Engineer: The target is a flavodoxin-like fold domain-containing protein from Bacillales: MKVLTVVSHPRRESLTFAIAERFIQGLKDAGHEVEIADLYGEEFNPLLYEQDEPDWDNPNKTYSPRVHAEMERLKRNDGLAFIFPLWWYSLPAMVKGYIDRVWNYGFAYGGTRLPHKKVLWIPLVGETEESLKKRNFVTMISHYLNAGLAGYTGIPQSEVAFLYNTLAEDIENEEEVKKHYESLFHRAYELGNTYSHSLTKK

The starting nanobody, numbered sequentially along its chain: QVQLVESGGGLVQVGGSLRLSCVVSGSLFDIGSVGWYRQAPGKRREMVADIGSLGTIYYAGSVKGRFTISRDNAKKTSYLQMNNVKPEDTGVYYCRLSLPRSYWGQGTQVTVSS

Predicted complex (target, then binder):
């Protein structure tokens, strides 16, 4: 299937892009076509101005040209993936702004829904899984992304795959650091390689 | 310990070519991104090129089509081939390994003369 992979990080050499590279390789090895949206590299503006405010009386409102270009990019893809650092237990401003502007009235909701079969959310988490779980953040973030965003816009399959301990500050041994990042990279590859497996089960 | 050593800098005439090398000690090279950066006197350090561990490449617009980055994982070495050099390419060139912690070399001077 055609998968739009949205990547958000200000630096090309970041771990976020290294993870995206492995995920994309997994998608391609499984026979998927991949389109990449590098939000920072494409200079996407996350601010919603009046031109892109919904008009509740007009679901066919013409939004800004960039919003329509992004809606077309979404429509030509069958599935979605979002790869981003988890900032403040949520979507970074760039990703949130993309959703604010592009997942708009008359396209993503308001008598319509997104046409995608699946969305996969891949947040990179600086802290460990145990740390994030202690305050129920795994459940909270997963519910927001799956029910709040995917569910409301009609995407039938939504999954959150956290990548933990991306800072690895608790690991001093060089070989253990290497093994830790290799395990994150392997998981990213497998997420791509198995992207459509949940769809064939149902 | 991760250490990065750049070599291959020197004088080169406008329009000429120069090849820089960055040898990286340690096992993190295999999984890290390798970048080349340059700094002219009084200016900020800027990225020139980057190559991921699976070979994904980025070039700054100012060098695209003139410079080529590569990596040899067996030798733990990255190369920056600089062709058709210009006076504005003058500066200290640094190698960076990123994962996500950054490790930097000491730099090698490149001077483009007319």
């Amino acid at each position: 299937m055609k998968v739009l992979t949205v990547v958000s990080h200000p630096r090309r050499e970041s771990l976020t892009f290294a993870i995206a590279e492995r995920f994309i390789q997994g998608l391609k090895d499984a026979g998927h076509e991949v389109e990449i949206a590098d939000l920072y590299g494409e200079e996407f503006n996350p601010l919603l101005y009046e031109q892109d405010e919904p008009d509740w009386d007009n679901p066919n409102k013409t939004y800004s040209p960039r919003v329509h270009a992004e809606m077309e990019r979404l429509k030509r893809n069958d599935g979605l993936a979002f790869i981003f650092p988890l900032w403040w237990y949520s979507l970074p401003a760039m990703v949130k702004g993309y959703i604010d502007r592009v997942w708009n009235y008359g396209f993503a909701y308001g008598g319509t829904r997104l046409p995608h079969k699946k969305v996969l959310w891949i947040p990179l988490v600086g802290e460990t899984e145990e740390s994030l779980k202690k305050r129920n953040f795994v459940t909270m973030i997963s519910h927001y992304l799956n029910a709040g965003l995917a569910g409301y816009t009609g995407i039938p399959q939504s999954e959150v795959a956290f990548l933990y301990n991306t800072l690895a500050e608790d690991i001093e041994n060089e070989e253990e650091v290497k093994k830790h990042y290799e395990s994150l990279f392997h998981r990213a590859y497998e997420l791509g390689n198995t992207y459509s497996h949940s769809l064939t089960k149902k | 310990q991760v250490q990065l050593v750049e070599s291959g800098g020197g004088l080169v005439q406008v329009g000429g070519s120069l090849r820089l090398s960055c040898v990286v000690s340690g096992s993190l090279f295999d999984i890290g991104s390798v970048g080349w950066y340059r700094q002219a006197p009084g200016k900020r350090r800027e990225m020139v090129a980057d190559i991921g561990s699976l070979g994904t490449i980025y070039y700054a617009g100012s060098v695209k089509g003139r410079f080529t980055i590569s990596r040899d994982n067996a030798k733990k070495t990255s190369y920056l081939q600089m062709n058709n050099v210009k006076p504005e390419d003058t500066g200290v060139y640094y190698c960076r390994l990123s994962l996500p912690r950054s490790y930097w070399g000491q730099g090698t001077q490149v001077t483009v003369s007319s």

Analyst: All structures and effects on binding here are computed predictions, not measurements.

Engineer: Is Y58F, in the binder's CDR2, predicted to be neutral for binding?

Analyst: Yes, about neutral. Either ring rests against the target's R12, so the tyrosine hydroxyl seems to add little. The starting design remains the parent, the best so far.

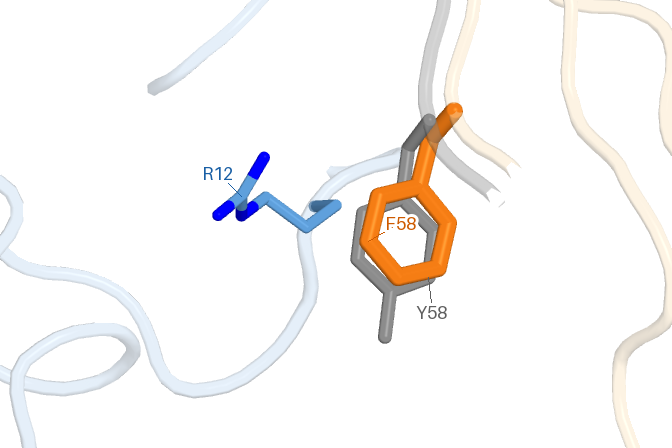
Y58F beside the target's R12, with the old side chain gray, the new one orange and target residues blue. Here and below, any dashes link polar atoms that lie close in one sampled model; the text counts only contacts that most of the models share.

Engineer: Up, down or flat: predicted binding after G52Y in CDR2?

Analyst: Down. Glycine only grazes the target's E21, while tyrosine lies against its R12 and E13 and hydrogen-bonds to their backbone. Those added contacts don't explain the loss, though the long, rigid side chain may fit awkwardly. G52 stays.

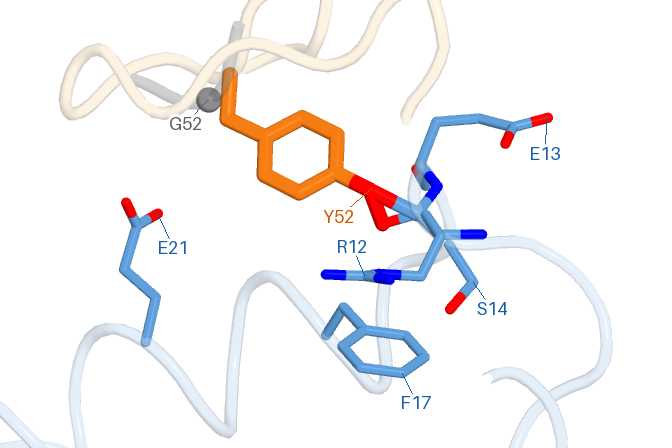
G52Y with the target's R12, E13, F17 and E21.

Engineer: True or false: P100S, in CDR3, would boost predicted affinity.

Analyst: True. Proline sits against the target's L15 and Y181. Serine keeps Y181, reaches T166 and L167, and hydrogen-bonds to the T166 backbone. The binder's R96 and S98 also gain contacts with the target's R11. A more flexible, polar residue may suit this target loop better. This variant becomes the parent.

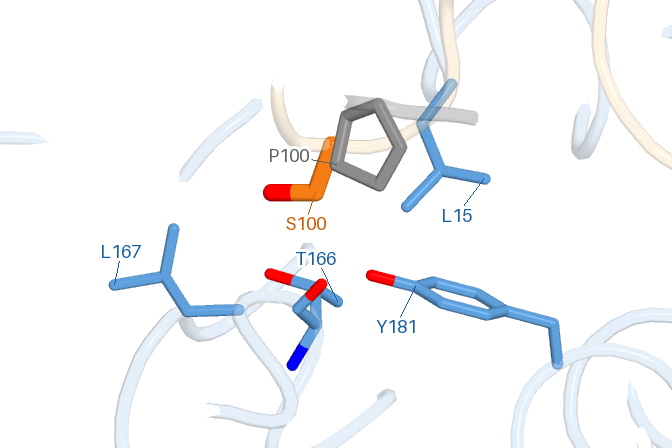
P100S among the target's L15, T166, L167 and Y181.

Engineer: Is the CDR3 variant S98A predicted to bind less well than the parent?

Analyst: No, comparable binding is expected. Serine hydrogen-bonds to the target's R11 and the backbone of E13, whereas alanine just brushes E13. The binder's R96 shifts its packing from R11 to E13. Those hydrogen bonds appear dispensable, but with no gain, S98 stays.

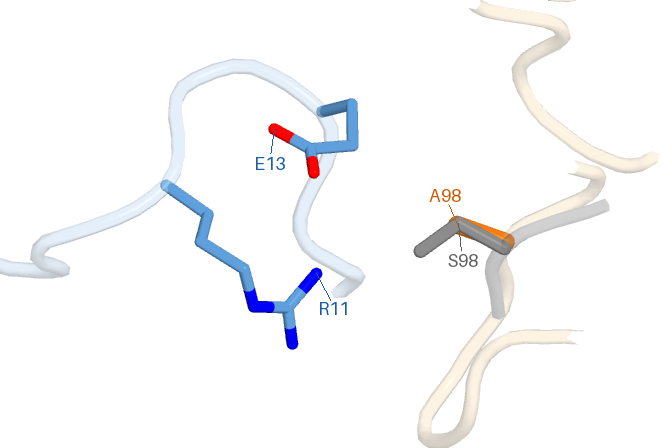
S98A near the target's R11 and E13.

Engineer: Is S98R a neutral change in the predictions?

Analyst: No, it's strongly detrimental. Serine's bonds are lost, and arginine brings a positive charge near the target's R11. Since alanine sheds the same bonds harmlessly, repulsion or bulk is the likelier cause. The parent stands.

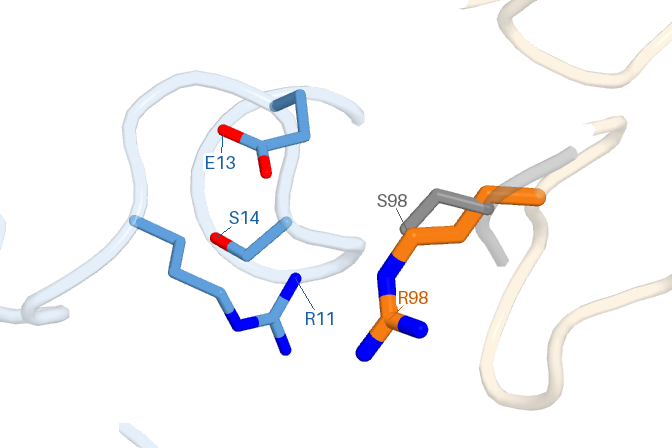
S98R with the target's R11, E13 and S14.

Engineer: Which way does predicted binding go with L99M, in CDR3?

Analyst: Down. Both side chains meet the target's Y181, and methionine adds a backbone-to-backbone hydrogen bond with its L15. The contacts don't account for the drop; perhaps branched leucine fits the aromatic surface more snugly. L99 is kept.

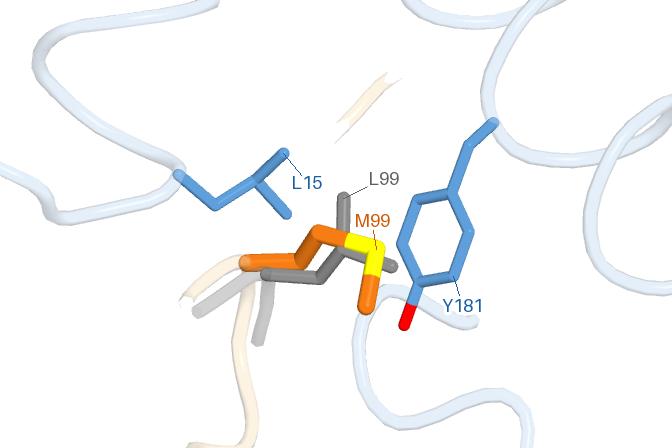
L99M beside the target's L15 and Y181.

Engineer: True or false: L99A would raise the modelled affinity.

Analyst: False; it falls sharply. Alanine removes most of the side chain that meets the target's Y181, and the binder can no longer be placed with confidence. That suggests L99 is a hydrophobic anchor, and it stays.

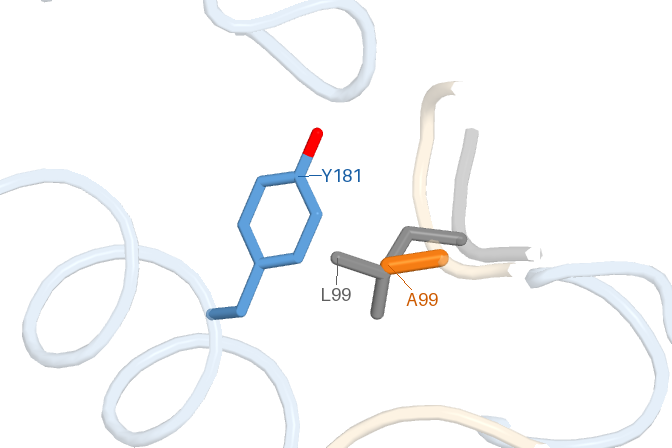
L99A next to the target's Y181.

Engineer: Would one expect S53G, in CDR2, to weaken binding?

Analyst: No, better binding is expected. Serine's hydrogen bond to the target's R22 gives way to one from the glycine backbone to E21. The binder's I31 gains a backbone bond to R22 and contact with F185, although S98 loses its bond to R11. Glycine probably lets the loop settle against the helix carrying E21. The parent is now P100S/S53G.

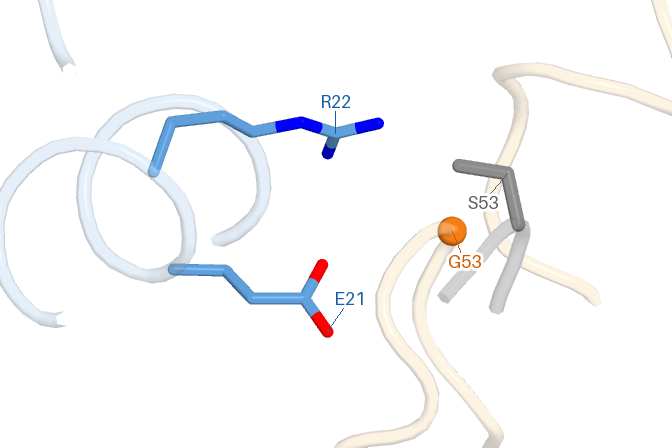
S53G with the target's E21 and R22.

Engineer: Is I57K, also in CDR2, neutral as far as predicted binding goes?

Analyst: No, it's beneficial. Neither residue makes lasting contact with the target, so the contacts offer no explanation. A long-range attraction between lysine and the target's acidic residues is only a guess. I57K joins the parent.

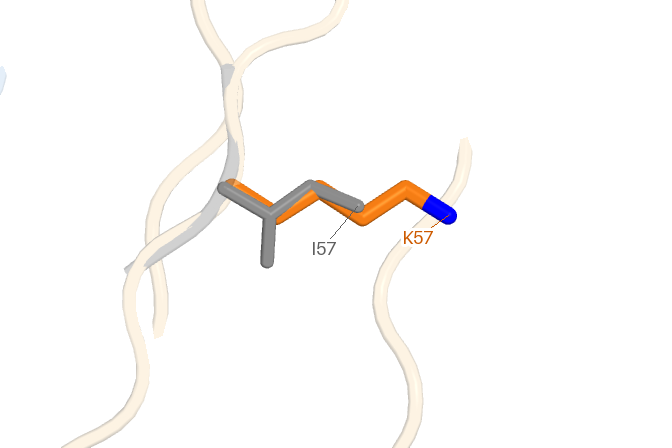
I57K, with no target residue close enough to be drawn.

Engineer: Does G53Y send predicted binding up, down or nowhere?

Analyst: Far down. Tyrosine leans on the target's R22, but the backbone bonds from binder positions 53 and 55 to E21 disappear, as does the binder's L54 contact with R22. The ring seems to push the loop out of place. G53 stays.

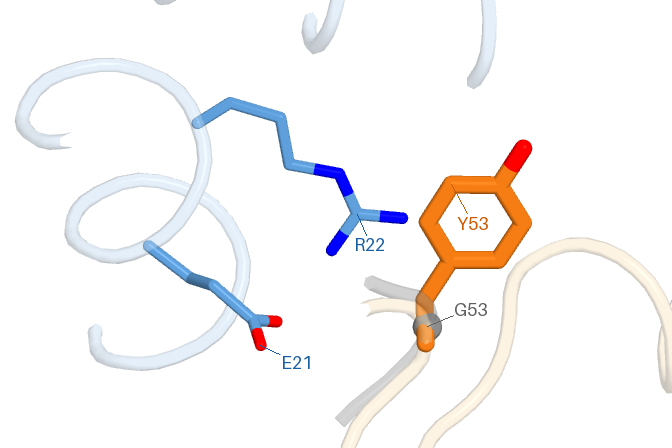
G53Y beside the target's E21 and R22.

Engineer: True or false: S100D, in CDR3, would improve predicted affinity.

Analyst: False; it stays about level. Aspartate still hydrogen-bonds to the target's T166, and touches L15 and L167 instead of Y181. The binder's R101 gains a salt bridge to the target's E169, but its G53 and I31 lose backbone bonds to E21 and R22. The gains and losses may cancel, and S100 remains.

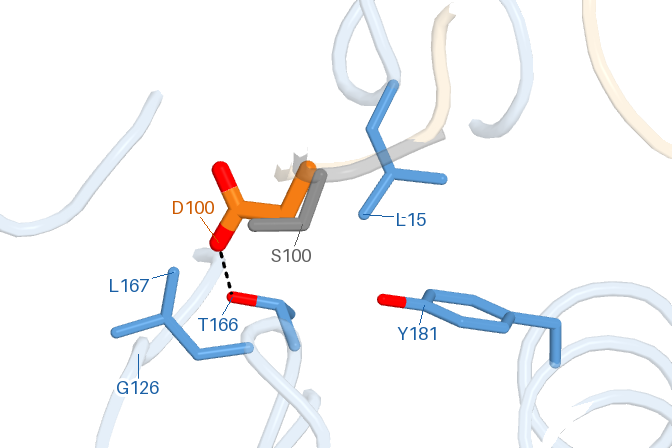
S100D among the target's L15, T166, L167 and Y181.

Engineer: Is the reversion G53S expected to bind less well than the parent?

Analyst: Yes, weaker binding is predicted. Serine recovers its hydrogen bond to the target's R22, but binder positions 53 and 54 lose backbone bonds to E21, and I31 loses its own to R22. Even a small side chain appears to disturb this arrangement, so glycine is kept.

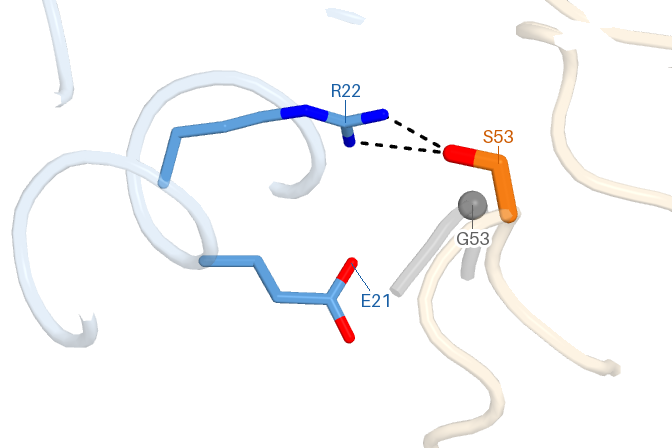
G53S with the target's E21 and R22.

Engineer: Is G52L, in CDR2, predicted to leave binding unchanged?

Analyst: No, it's beneficial. Where glycine hardly reaches the target's E21, leucine nestles against both E21 and F17. That hydrophobic packing seems to outweigh backbone bonds lost at the binder's I31 and L99. Tyrosine, tried on an earlier parent, met the target's R12 and E13 instead, so shape and direction probably matter more than simply adding bulk. G52L is carried forward.

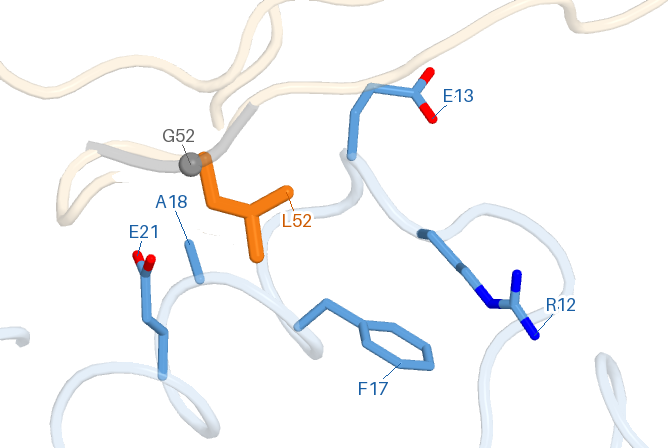
G52L among the target's R12, E13, F17, A18 and E21.

Engineer: Up, down or flat for predicted binding with L28F, in CDR1?

Analyst: Flat. Leucine lies along the target's E174 and K178, and phenylalanine adds V177. Meanwhile, the binder's I31 loses contact with the target's Y181, and S100 with L167. There seems to be room for the ring but no net benefit, so L28 stays.

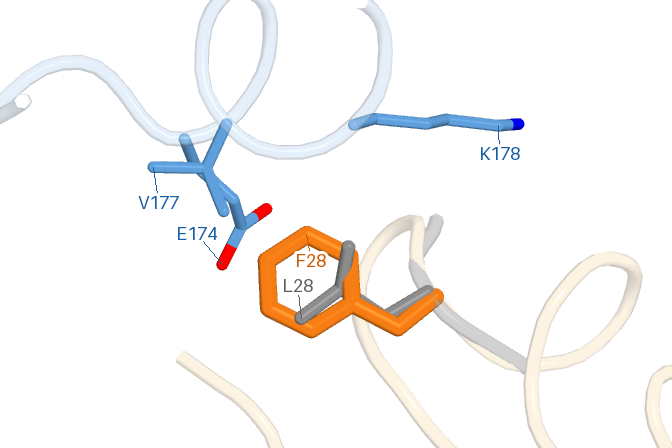
L28F against the target's E174, V177 and K178.

Engineer: True or false: S98D, in CDR3, would strengthen predicted binding.

Analyst: False; it weakens. Aspartate keeps serine's contact with the target's E13 and adds a salt bridge to R11. Placing a carboxylate beside E13 may cost more than the bridge returns. With oppositely charged neighbours on the target, this position seems to suit neither charge. S98 is retained.

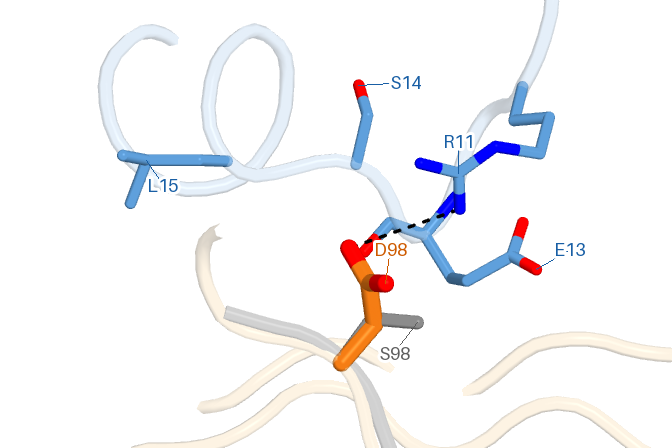
S98D with the target's R11, E13, S14 and L15.

Engineer: Which design comes out best overall?

Analyst: G52L/S53G/I57K/P100S, which is predicted to bind far better than the start and has a confidently modelled interface.

Its sequence: QVQLVESGGGLVQVGGSLRLSCVVSGSLFDIGSVGWYRQAPGKRREMVADILGLGTKYYAGSVKGRFTISRDNAKKTSYLQMNNVKPEDTGVYYCRLSLSRSYWGQGTQVTVSS

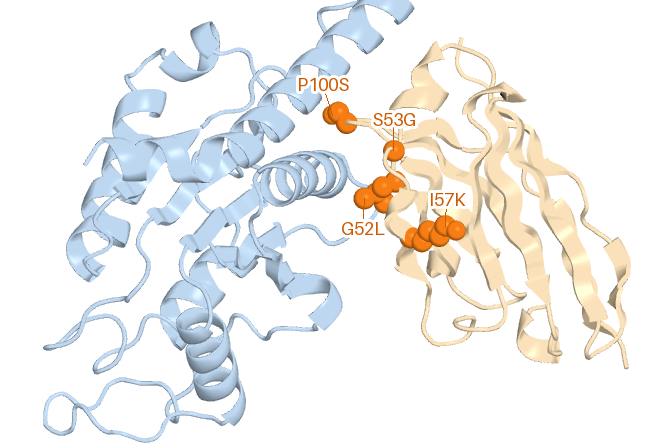
The whole final complex, with the target pale blue, the binder pale orange and side chains that differ from the start as orange spheres.

Engineer: What does this target want from a binder?

Analyst: The predictions favor hydrophobic packing at two patches: the binder's L99 against the target's Y181 and F185, and its L52 against F17 and E21. They favor glycine at binder position 53, in a loop whose backbone from 53 to 56 hydrogen-bonds to the target's E21. Binder position 100 suits a small polar residue that bonds to the target's T166, and 98 a small uncharged one. Lysine is preferred to isoleucine at 57, for unclear reasons.

Other contacts are present but untested by mutation: the binder's Y37 and R96 bond to the target's E13, S27 to E174 and E175, and D30 to K178. Binder position 28 accepts leucine or phenylalanine, and 58 tyrosine or phenylalanine.

The predictions disfavor arginine or aspartate at binder position 98, methionine and especially alanine at 99, tyrosine at 52, and serine or especially tyrosine at 53. An extra hydrogen bond or salt bridge does not by itself ensure better predicted binding.